# Mutating a minibinder against an Aeromonas HTH domain protein

A lysine projects from one helix of the target, an HTH domain protein from Aeromonas, placing a positive charge beside a group of nonpolar side chains.

Target sequence: MLCSQTIKMGSKEVSLLKYLAKNSGYVISKTELLHHVWPEQNVHENTVLVTLSGIRKIFRKAGLDCRCIVTIAKFGYIFYPRRGGVQ

Starting minibinder, 67 residues: SKPFVEQADKKAKKLVAKAKKRDPKLSDKDLKDISNLVTVHLILAIVRGGTPKEFKQAKKEADGLVQ

The two are predicted to dock like this:
């Protein structure tokens, strides 16, 4: 039973996570995420939710608290990382 | 975490440049894969706690991911 020590993500998952983390503390709309992560505009509107679901699954598998990415119903998503373990 | 994300971008660019110097035959896809691997490693350190000490350690670990 050997587990990978390297966590793999698809390029779109990496791009989405990086954009949210770069804008930590700000609610980012679905439209803004679609524009910046999928600029080609031929993706389904559910693409953000599907990609976030993938990121959250990876976090859970890695033992990370997936609550660092919060869905704000009707407005978007916010990255709010935990601080120093005691926060 | 904008300062840590900026540091992650800088570190990824540095390691990609180092890899390209070591092996000029690496494709654009290979370089992108290296960049993504380094970026994931550093962003996950932010997710785990985001402390400066933990992030500094993750940057050291990233050197091993490239070579």
């Amino acid at each position: 039973m050997l587990c990978s020590q390297t966590i793999k993500m698809g390029s779109k998952e990496v791009s989405l996570l990086k954009y949210l983390a770069k804008n930590s503390g700000y609610v980012i709309s679905k439209t803004e995420l679609l524009h910046h992560v999928w600029p080609e505009q031929n993706v389904h509107e559910n693409t953000v939710l599907v990609t976030l679901s993938g990121i959250r699954k990876i976090f859970r598998k890695a033992g990370l608290d997936c609550r660092c990415i919060v869905t704000i119903a009707k407005f978007g998503y916010i990255f709010y990382p935990r601080r120093g373990g005691v926060q | 975490s904008k300062p840590f994300v900026e540091q992650a971008d800088k570190k990824a660019k540095k390691l990609v440049a180092k890899a390209k110097k070591r092996d000029p035959k690496l494709s654009d896809k290979d370089l992108k894969d290296i960049s993504n691997l380094v970026t994931v490693h550093l962003i996950l350190a932010i997710v785990r706690g985001g402390t400066p000490k933990e992030f500094k350690q993750a940057k050291k670990e990233a050197d091993g991911l490239v070579q």

That lysine, target K18, formed a salt bridge with D9 on the binder's first helix, while the binder's second helix supplied most other contacts. All structures were computed, and effects on binding were estimated by scoring the modelled interfaces, without measurement. Each trial mutated the template, meaning the best binder so far.

## Trial 1: S1F

The binder's first residue, S1, only grazed target A21, S24, F79 and P81. Phenylalanine here was predicted to diminish binding. The variant could not be placed reliably on the target, so contacts offered no explanation.

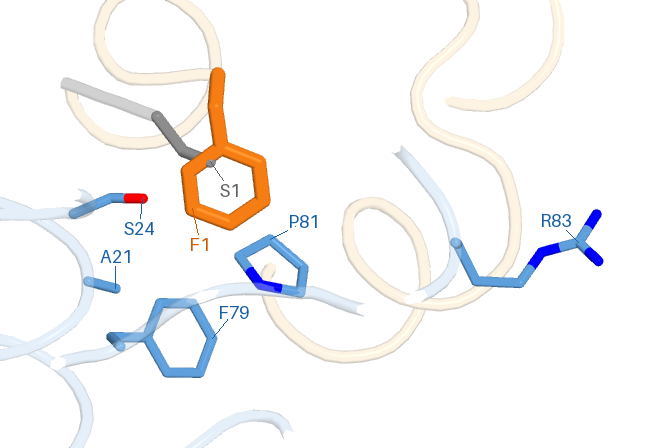
S1F near target A21, S24, F79 and P81, with the old side chain gray, the new one orange and target residues blue. In every panel, a dashed line is a polar contact in that particular model; the text follows the consensus of the predictions, so the two can differ.

## Trial 2: S1R/V5R

Arginines replaced S1 and V5, a first-helix residue resting against target A21 and K22. The pair was far inferior by the score and gave no dependable complex. Added positive charge near target K18 and K22 may have been repulsive.

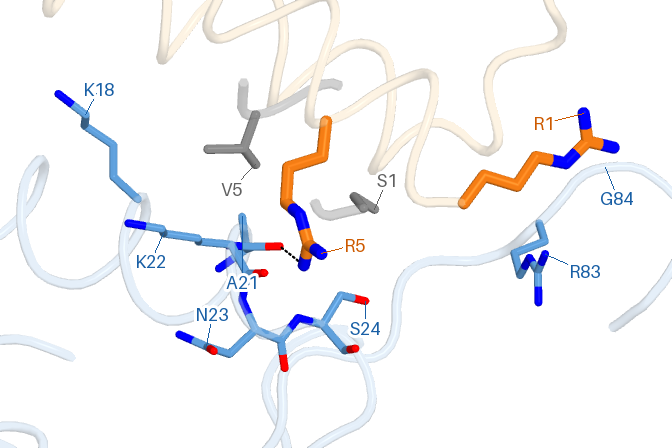
S1R and V5R with target K18, A21, K22 and S24.

## Trial 3: I46W/R48W

Late in the second helix, I46 touched target F79 and R48 touched target L64. Making both tryptophan was predicted to be very damaging. The binding geometry became uncertain, perhaps because there was too little room for one or both rings.

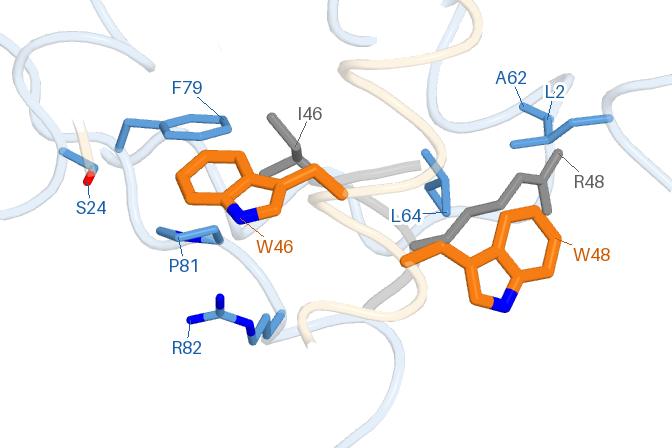
I46W and R48W among target A62, L64, F79 and P81.

## Trial 4: V40T

V40, midway along the second helix, lay against target loop residues I7 and M9. The threonine variant was predicted to bind better and became the template. T40 kept both contacts, while binder V47 lost target C68. Threonine resembles valine in shape but carries a hydroxyl, which plausibly suited the loop's exposed backbone.

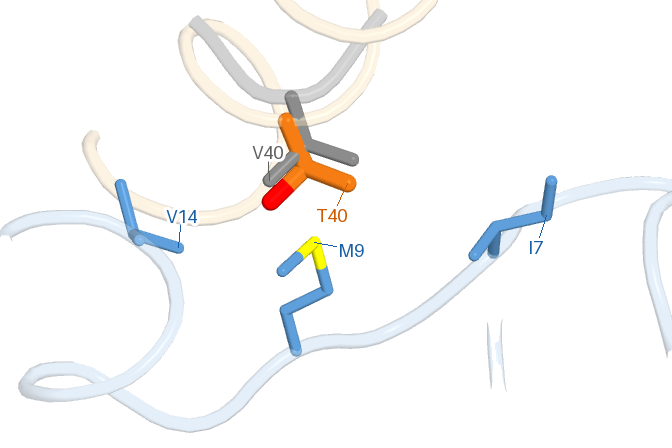
V40T beside target I7, M9 and V14.

## Trial 5: L37Y/L65N

L37 on the second helix contacted target T6, which L65 on the third only brushed. Together these mutations were expected to hurt greatly. No reliable arrangement emerged; either tyrosine's bulk or asparagine's weak preference for helices could have contributed.

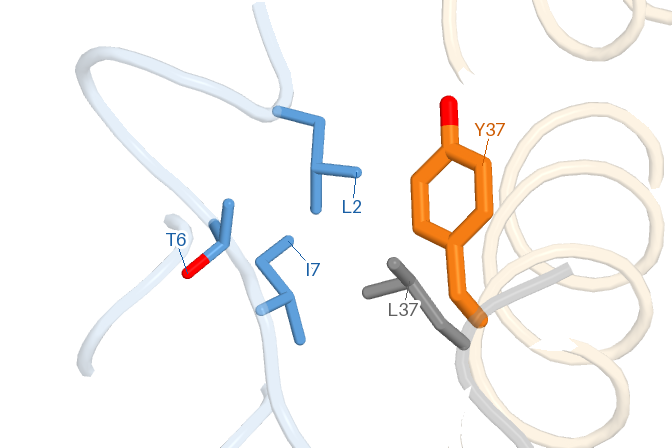
L37Y near target L2, T6 and I7.

## Trial 6: K2Y/V47F

First-helix K2 leaned on target K22. Second-helix V47 met target L17, F59 and F79 and shared a backbone hydrogen bond with R82. With aromatic residues at both positions, predicted binding was far worse and placement was uncertain. Crowding against the target's phenylalanines was one possible cause, though K2Y was never tested separately.

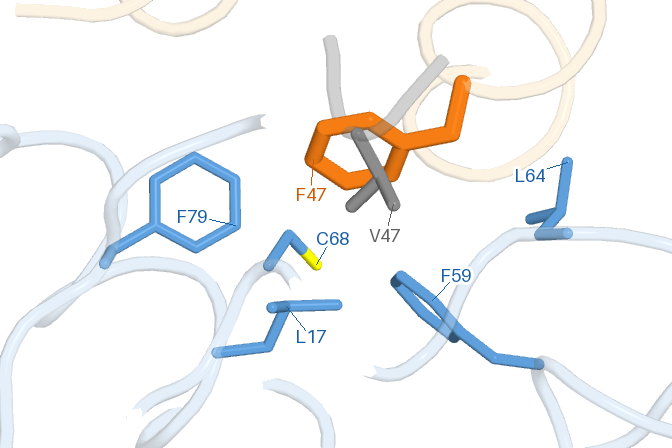
V47F among target L17, F59, C68 and F79.

## Trial 7: V47A

The same valine, facing target L17, F59 and F79, was shortened to alanine. This mutation was predicted to be advantageous and was carried forward. A47 retained target F79 and the backbone bond to R82, and binder N36 gained contact with target V14. A smaller side chain may have let the helix settle more comfortably, and alanine also favors helical structure.

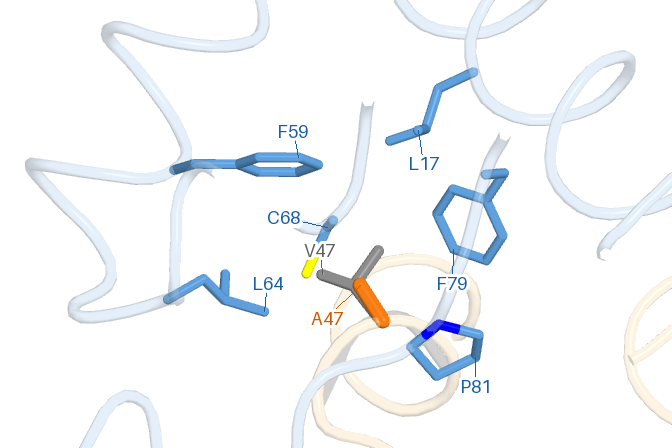
V47A with target L17, F59, F79 and P81.

## Trial 8: D9Y/L37Q

Tyrosine replaced D9, the partner of target K18, and glutamine replaced L37 near target T6. The variant was far inferior by the score. Its position on the target was unresolved, but tyrosine cannot form the salt bridge, a likely part of the cost.

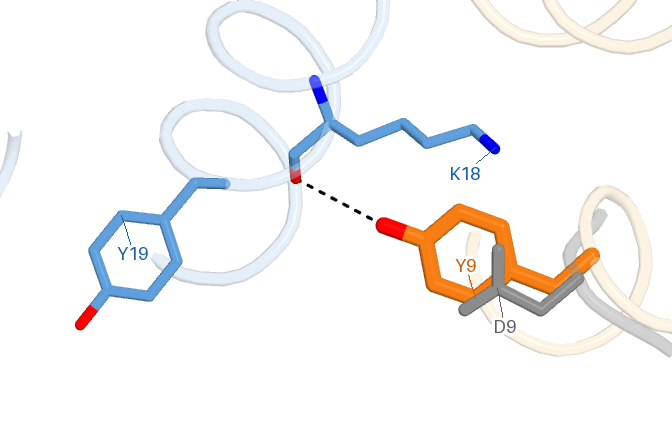
D9Y beside target K18 and Y19.

## Trial 9: R48M

R48 touched target L64 and hydrogen-bonded to the backbone of A62. Methionine was expected to hurt. M48 contacted target L2 and L64, and binder A47 reached target C68, but this added packing apparently failed to repay the lost hydrogen bond.

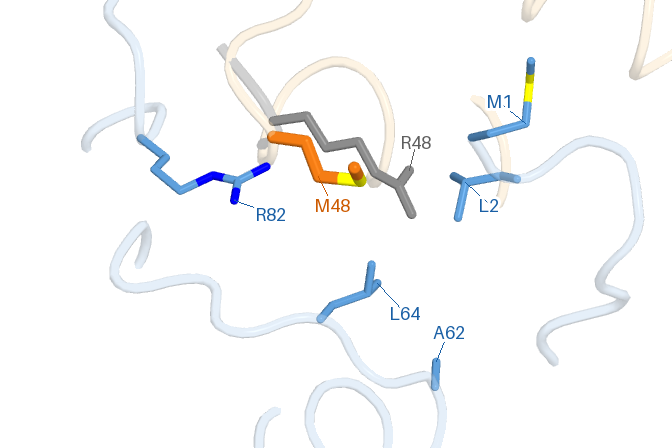
R48M near target L2, A62 and L64.

## Trial 10: K32N/I43L

On the second helix, K32 scarcely reached target S11, while I43 rested on target L17. The pair was predicted to boost binding greatly, and the variant became the template. N32 hydrogen-bonded to target S11, L43 contacted target L17 and K18, and binder A47 gained target F59. A shorter polar group and a differently branched nonpolar one may both have fitted better, but their contributions were not separated.

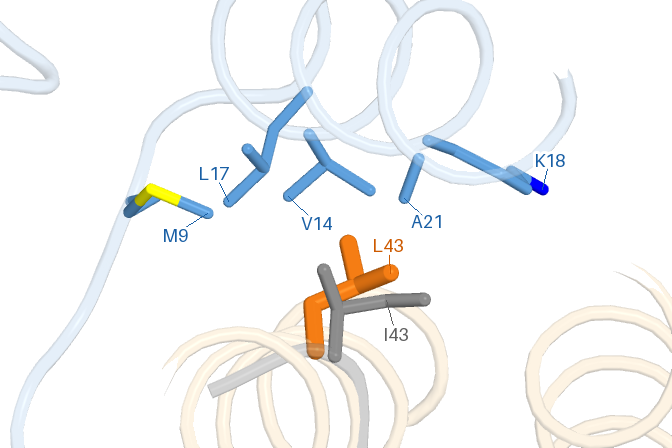
I43L among target V14, L17, K18 and A21.

## Trial 11: D9F/T39L

D9 paired with target K18, and second-helix T39 sat against target V14. Larger nonpolar residues at both sites were predicted to diminish binding sharply. No trustworthy complex resulted. Loss of the charge pair, crowding at target V14, or both could have been responsible.

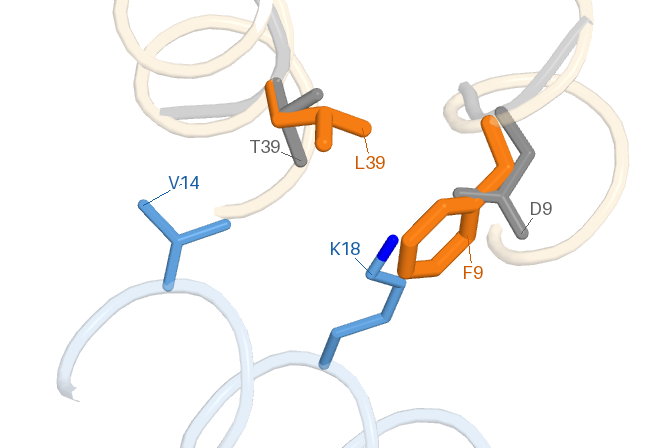
D9F and T39L with target V14 and K18, the variant superimposed on the template's pose.

## Trial 12: L44V/I46K

Second-helix L44 reached target I7, I58, F59 and L64, while I46 covered target F79. The double mutant was predicted to bind far worse. V44 kept only F59 and L64, and K46 left F79 for a glancing contact with target P81. Although binder T39 gained target K18, the thinner nonpolar packing probably mattered more.

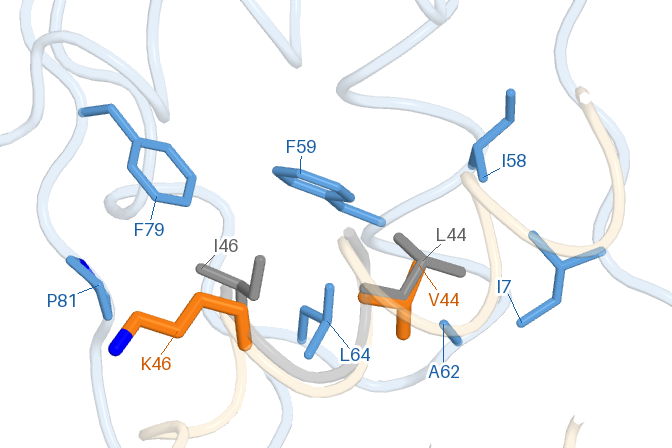
L44V and I46K with target I7, I58, F59, L64 and F79.

## Trial 13: L43K

L43, lying against target L17 and K18, was changed to lysine. This single mutation was predicted to be severely damaging, and the binder had no well-defined placement. A positive charge was presumably ill suited to a nonpolar site bordered by another lysine.

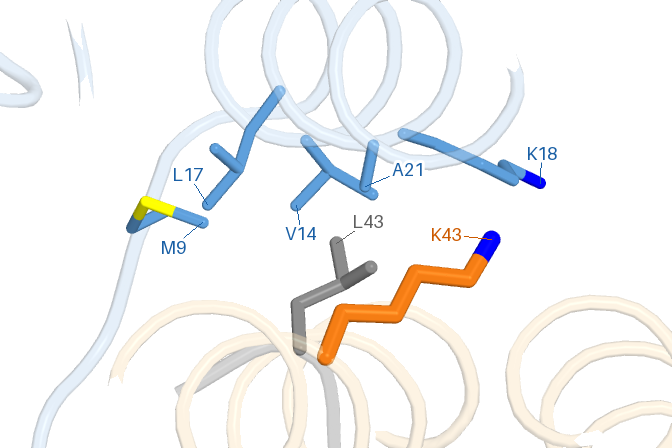
L43K near target V14, L17 and K18, the variant superimposed on the template's pose.

## Trial 14: D9K

This mutation reversed the charge of D9, opposite target K18. It was expected to hurt badly. K9 made no persistent contact with the target, consistent with attraction giving way to repulsion. Loss of the same salt bridge could also help explain trials 8 and 11.

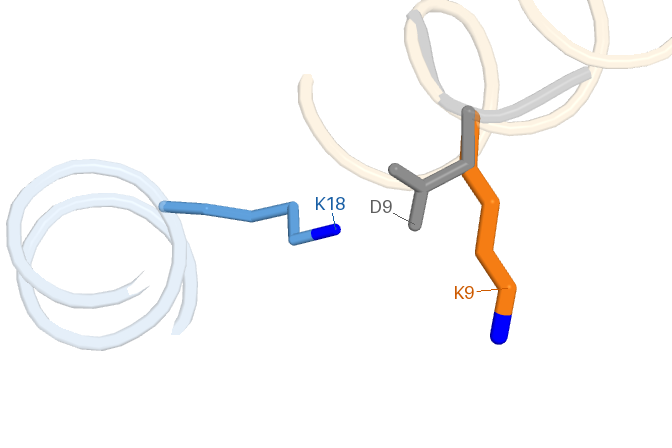
D9K opposite target K18.

## Trial 15: R48M/G50A

R48 still engaged target A62 and L64, and G50 in the following loop skimmed target R83. The pair was predicted to be tolerated, with no clear gain, so the template stayed. M48 again contacted target L2 and L64, while A50 remained marginal. Alanine may have offset methionine's cost, but the template had also changed since trial 9.

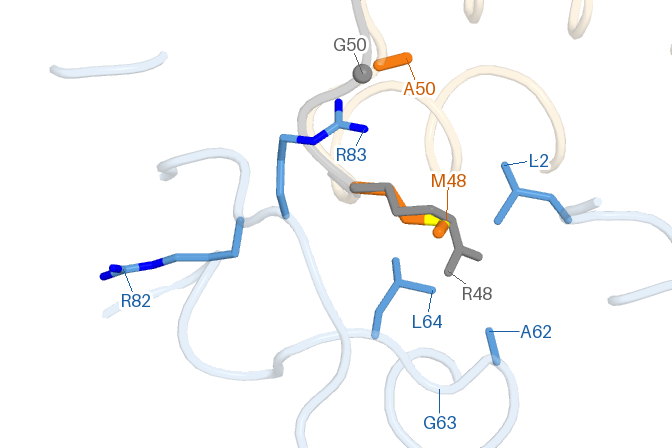
R48M and G50A with target L2, A62, L64 and R83.

## Trial 16: L44K

Lysine replaced L44 amid target I7, I58, F59 and L64. The result was inferior by the score. K44 kept only L64, suggesting that a flexible, charged side chain filled this hydrophobic patch poorly.

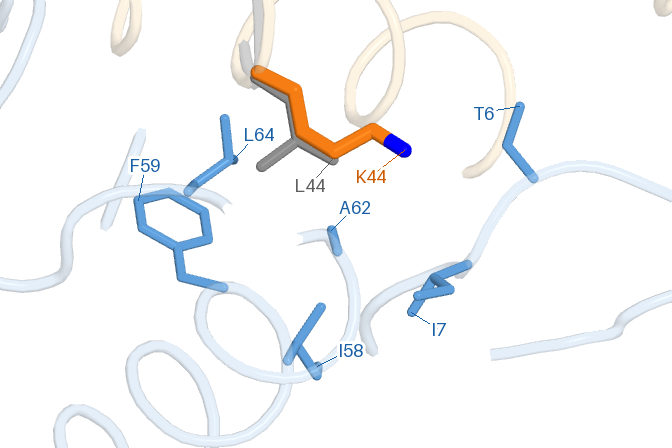
L44K among target I7, I58, F59 and L64.

## Trial 17: L37F/A47E

L37 now lay loosely beside target T6, I7 and K8; A47 contacted target F59 and F79 and bonded to the backbone of R82. The combination was predicted to be highly damaging and yielded no credible binding mode. Burying glutamate against aromatic rings was a plausible cause, although F37 may have contributed.

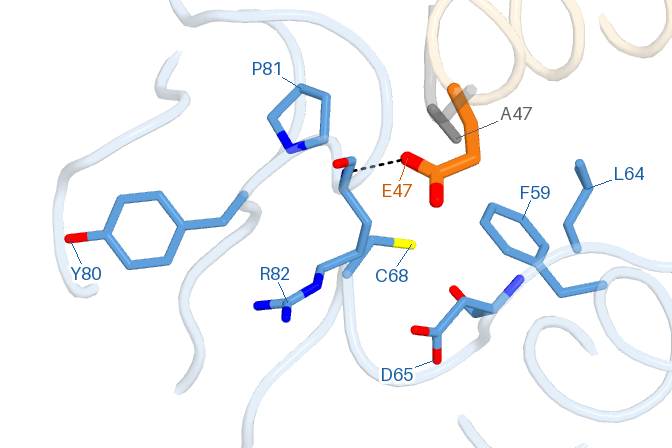
A47E near target F59, L64, C68 and R82.

## Trial 18: S1P

Proline replaced S1, at the fringe of target A21, S24, F79 and P81. The variant was predicted to bind worse. P1 sat more firmly against target S24 and P81, so the contacts did not explain the decline.

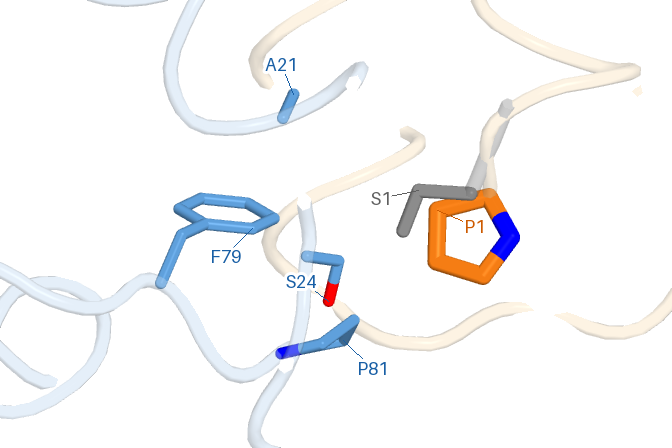
S1P with target A21, S24, F79 and P81.

## Trial 19: T39S/G50A

T39 rested against target V14, and G50 made only faint contact with target R83. This pair was expected to help and was kept. S39 and A50 preserved those contacts. Elsewhere, binder S1 gained target A21, binder D33 formed a salt bridge with target K8, and binder N36 also reached K8, while binder L44 lost target I7. A small shift of the binder could account for this, but neither mutation could be credited alone.

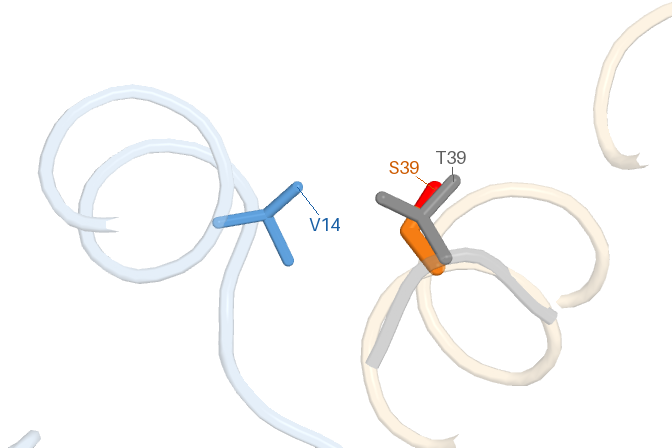
T39S beside target V14.

## The design carrying K32N/T39S/V40T/I43L/V47A/G50A

The variant from trial 19 was the best overall, far superior to the start by the score, and its interface was predicted with confidence.

Final sequence: SKPFVEQADKKAKKLVAKAKKRDPKLSDKDLNDISNLVSTHLLLAIARGATPKEFKQAKKEADGLVQ

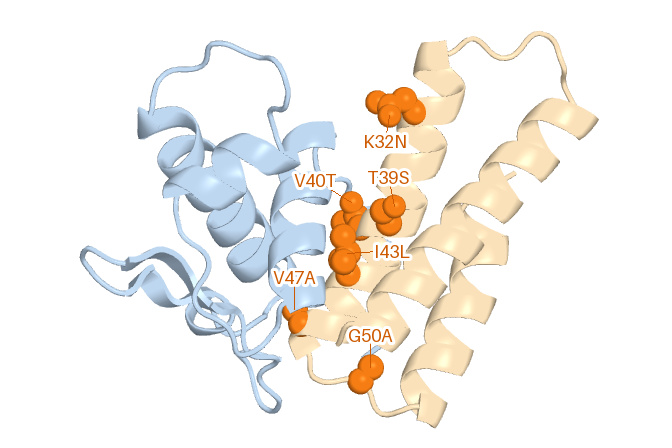
The final complex, with the target pale blue, the binder pale orange and side chains that differ from the start as orange spheres.

The predictions favored a second helix with a nonpolar center of moderate size: leucine at 43 against target V14, L17 and K18, leucine at 44 against target I58, F59 and L64, isoleucine at 46 over target F79, and a small alanine at 47, whose backbone bonded to target R82.

Around that center they favored polar partners. Binder N32 and N36 hydrogen-bonded to target S11, binder T40 and R48 bonded to the target backbone at M9 and A62 respectively, and a compact serine at 39 met target V14. Aspartate at 9, opposite target K18, was the best-supported charge pairing. Binder D33 and E54 also formed salt bridges, with target K8 and R83, but were never mutated.

The predictions disfavored lysine at binder positions 9, 43 and 44, and phenylalanine or proline at position 1. Every variant that added an aromatic ring was also predicted to bind worse, although most carried paired mutations, which left the blame at any one position uncertain.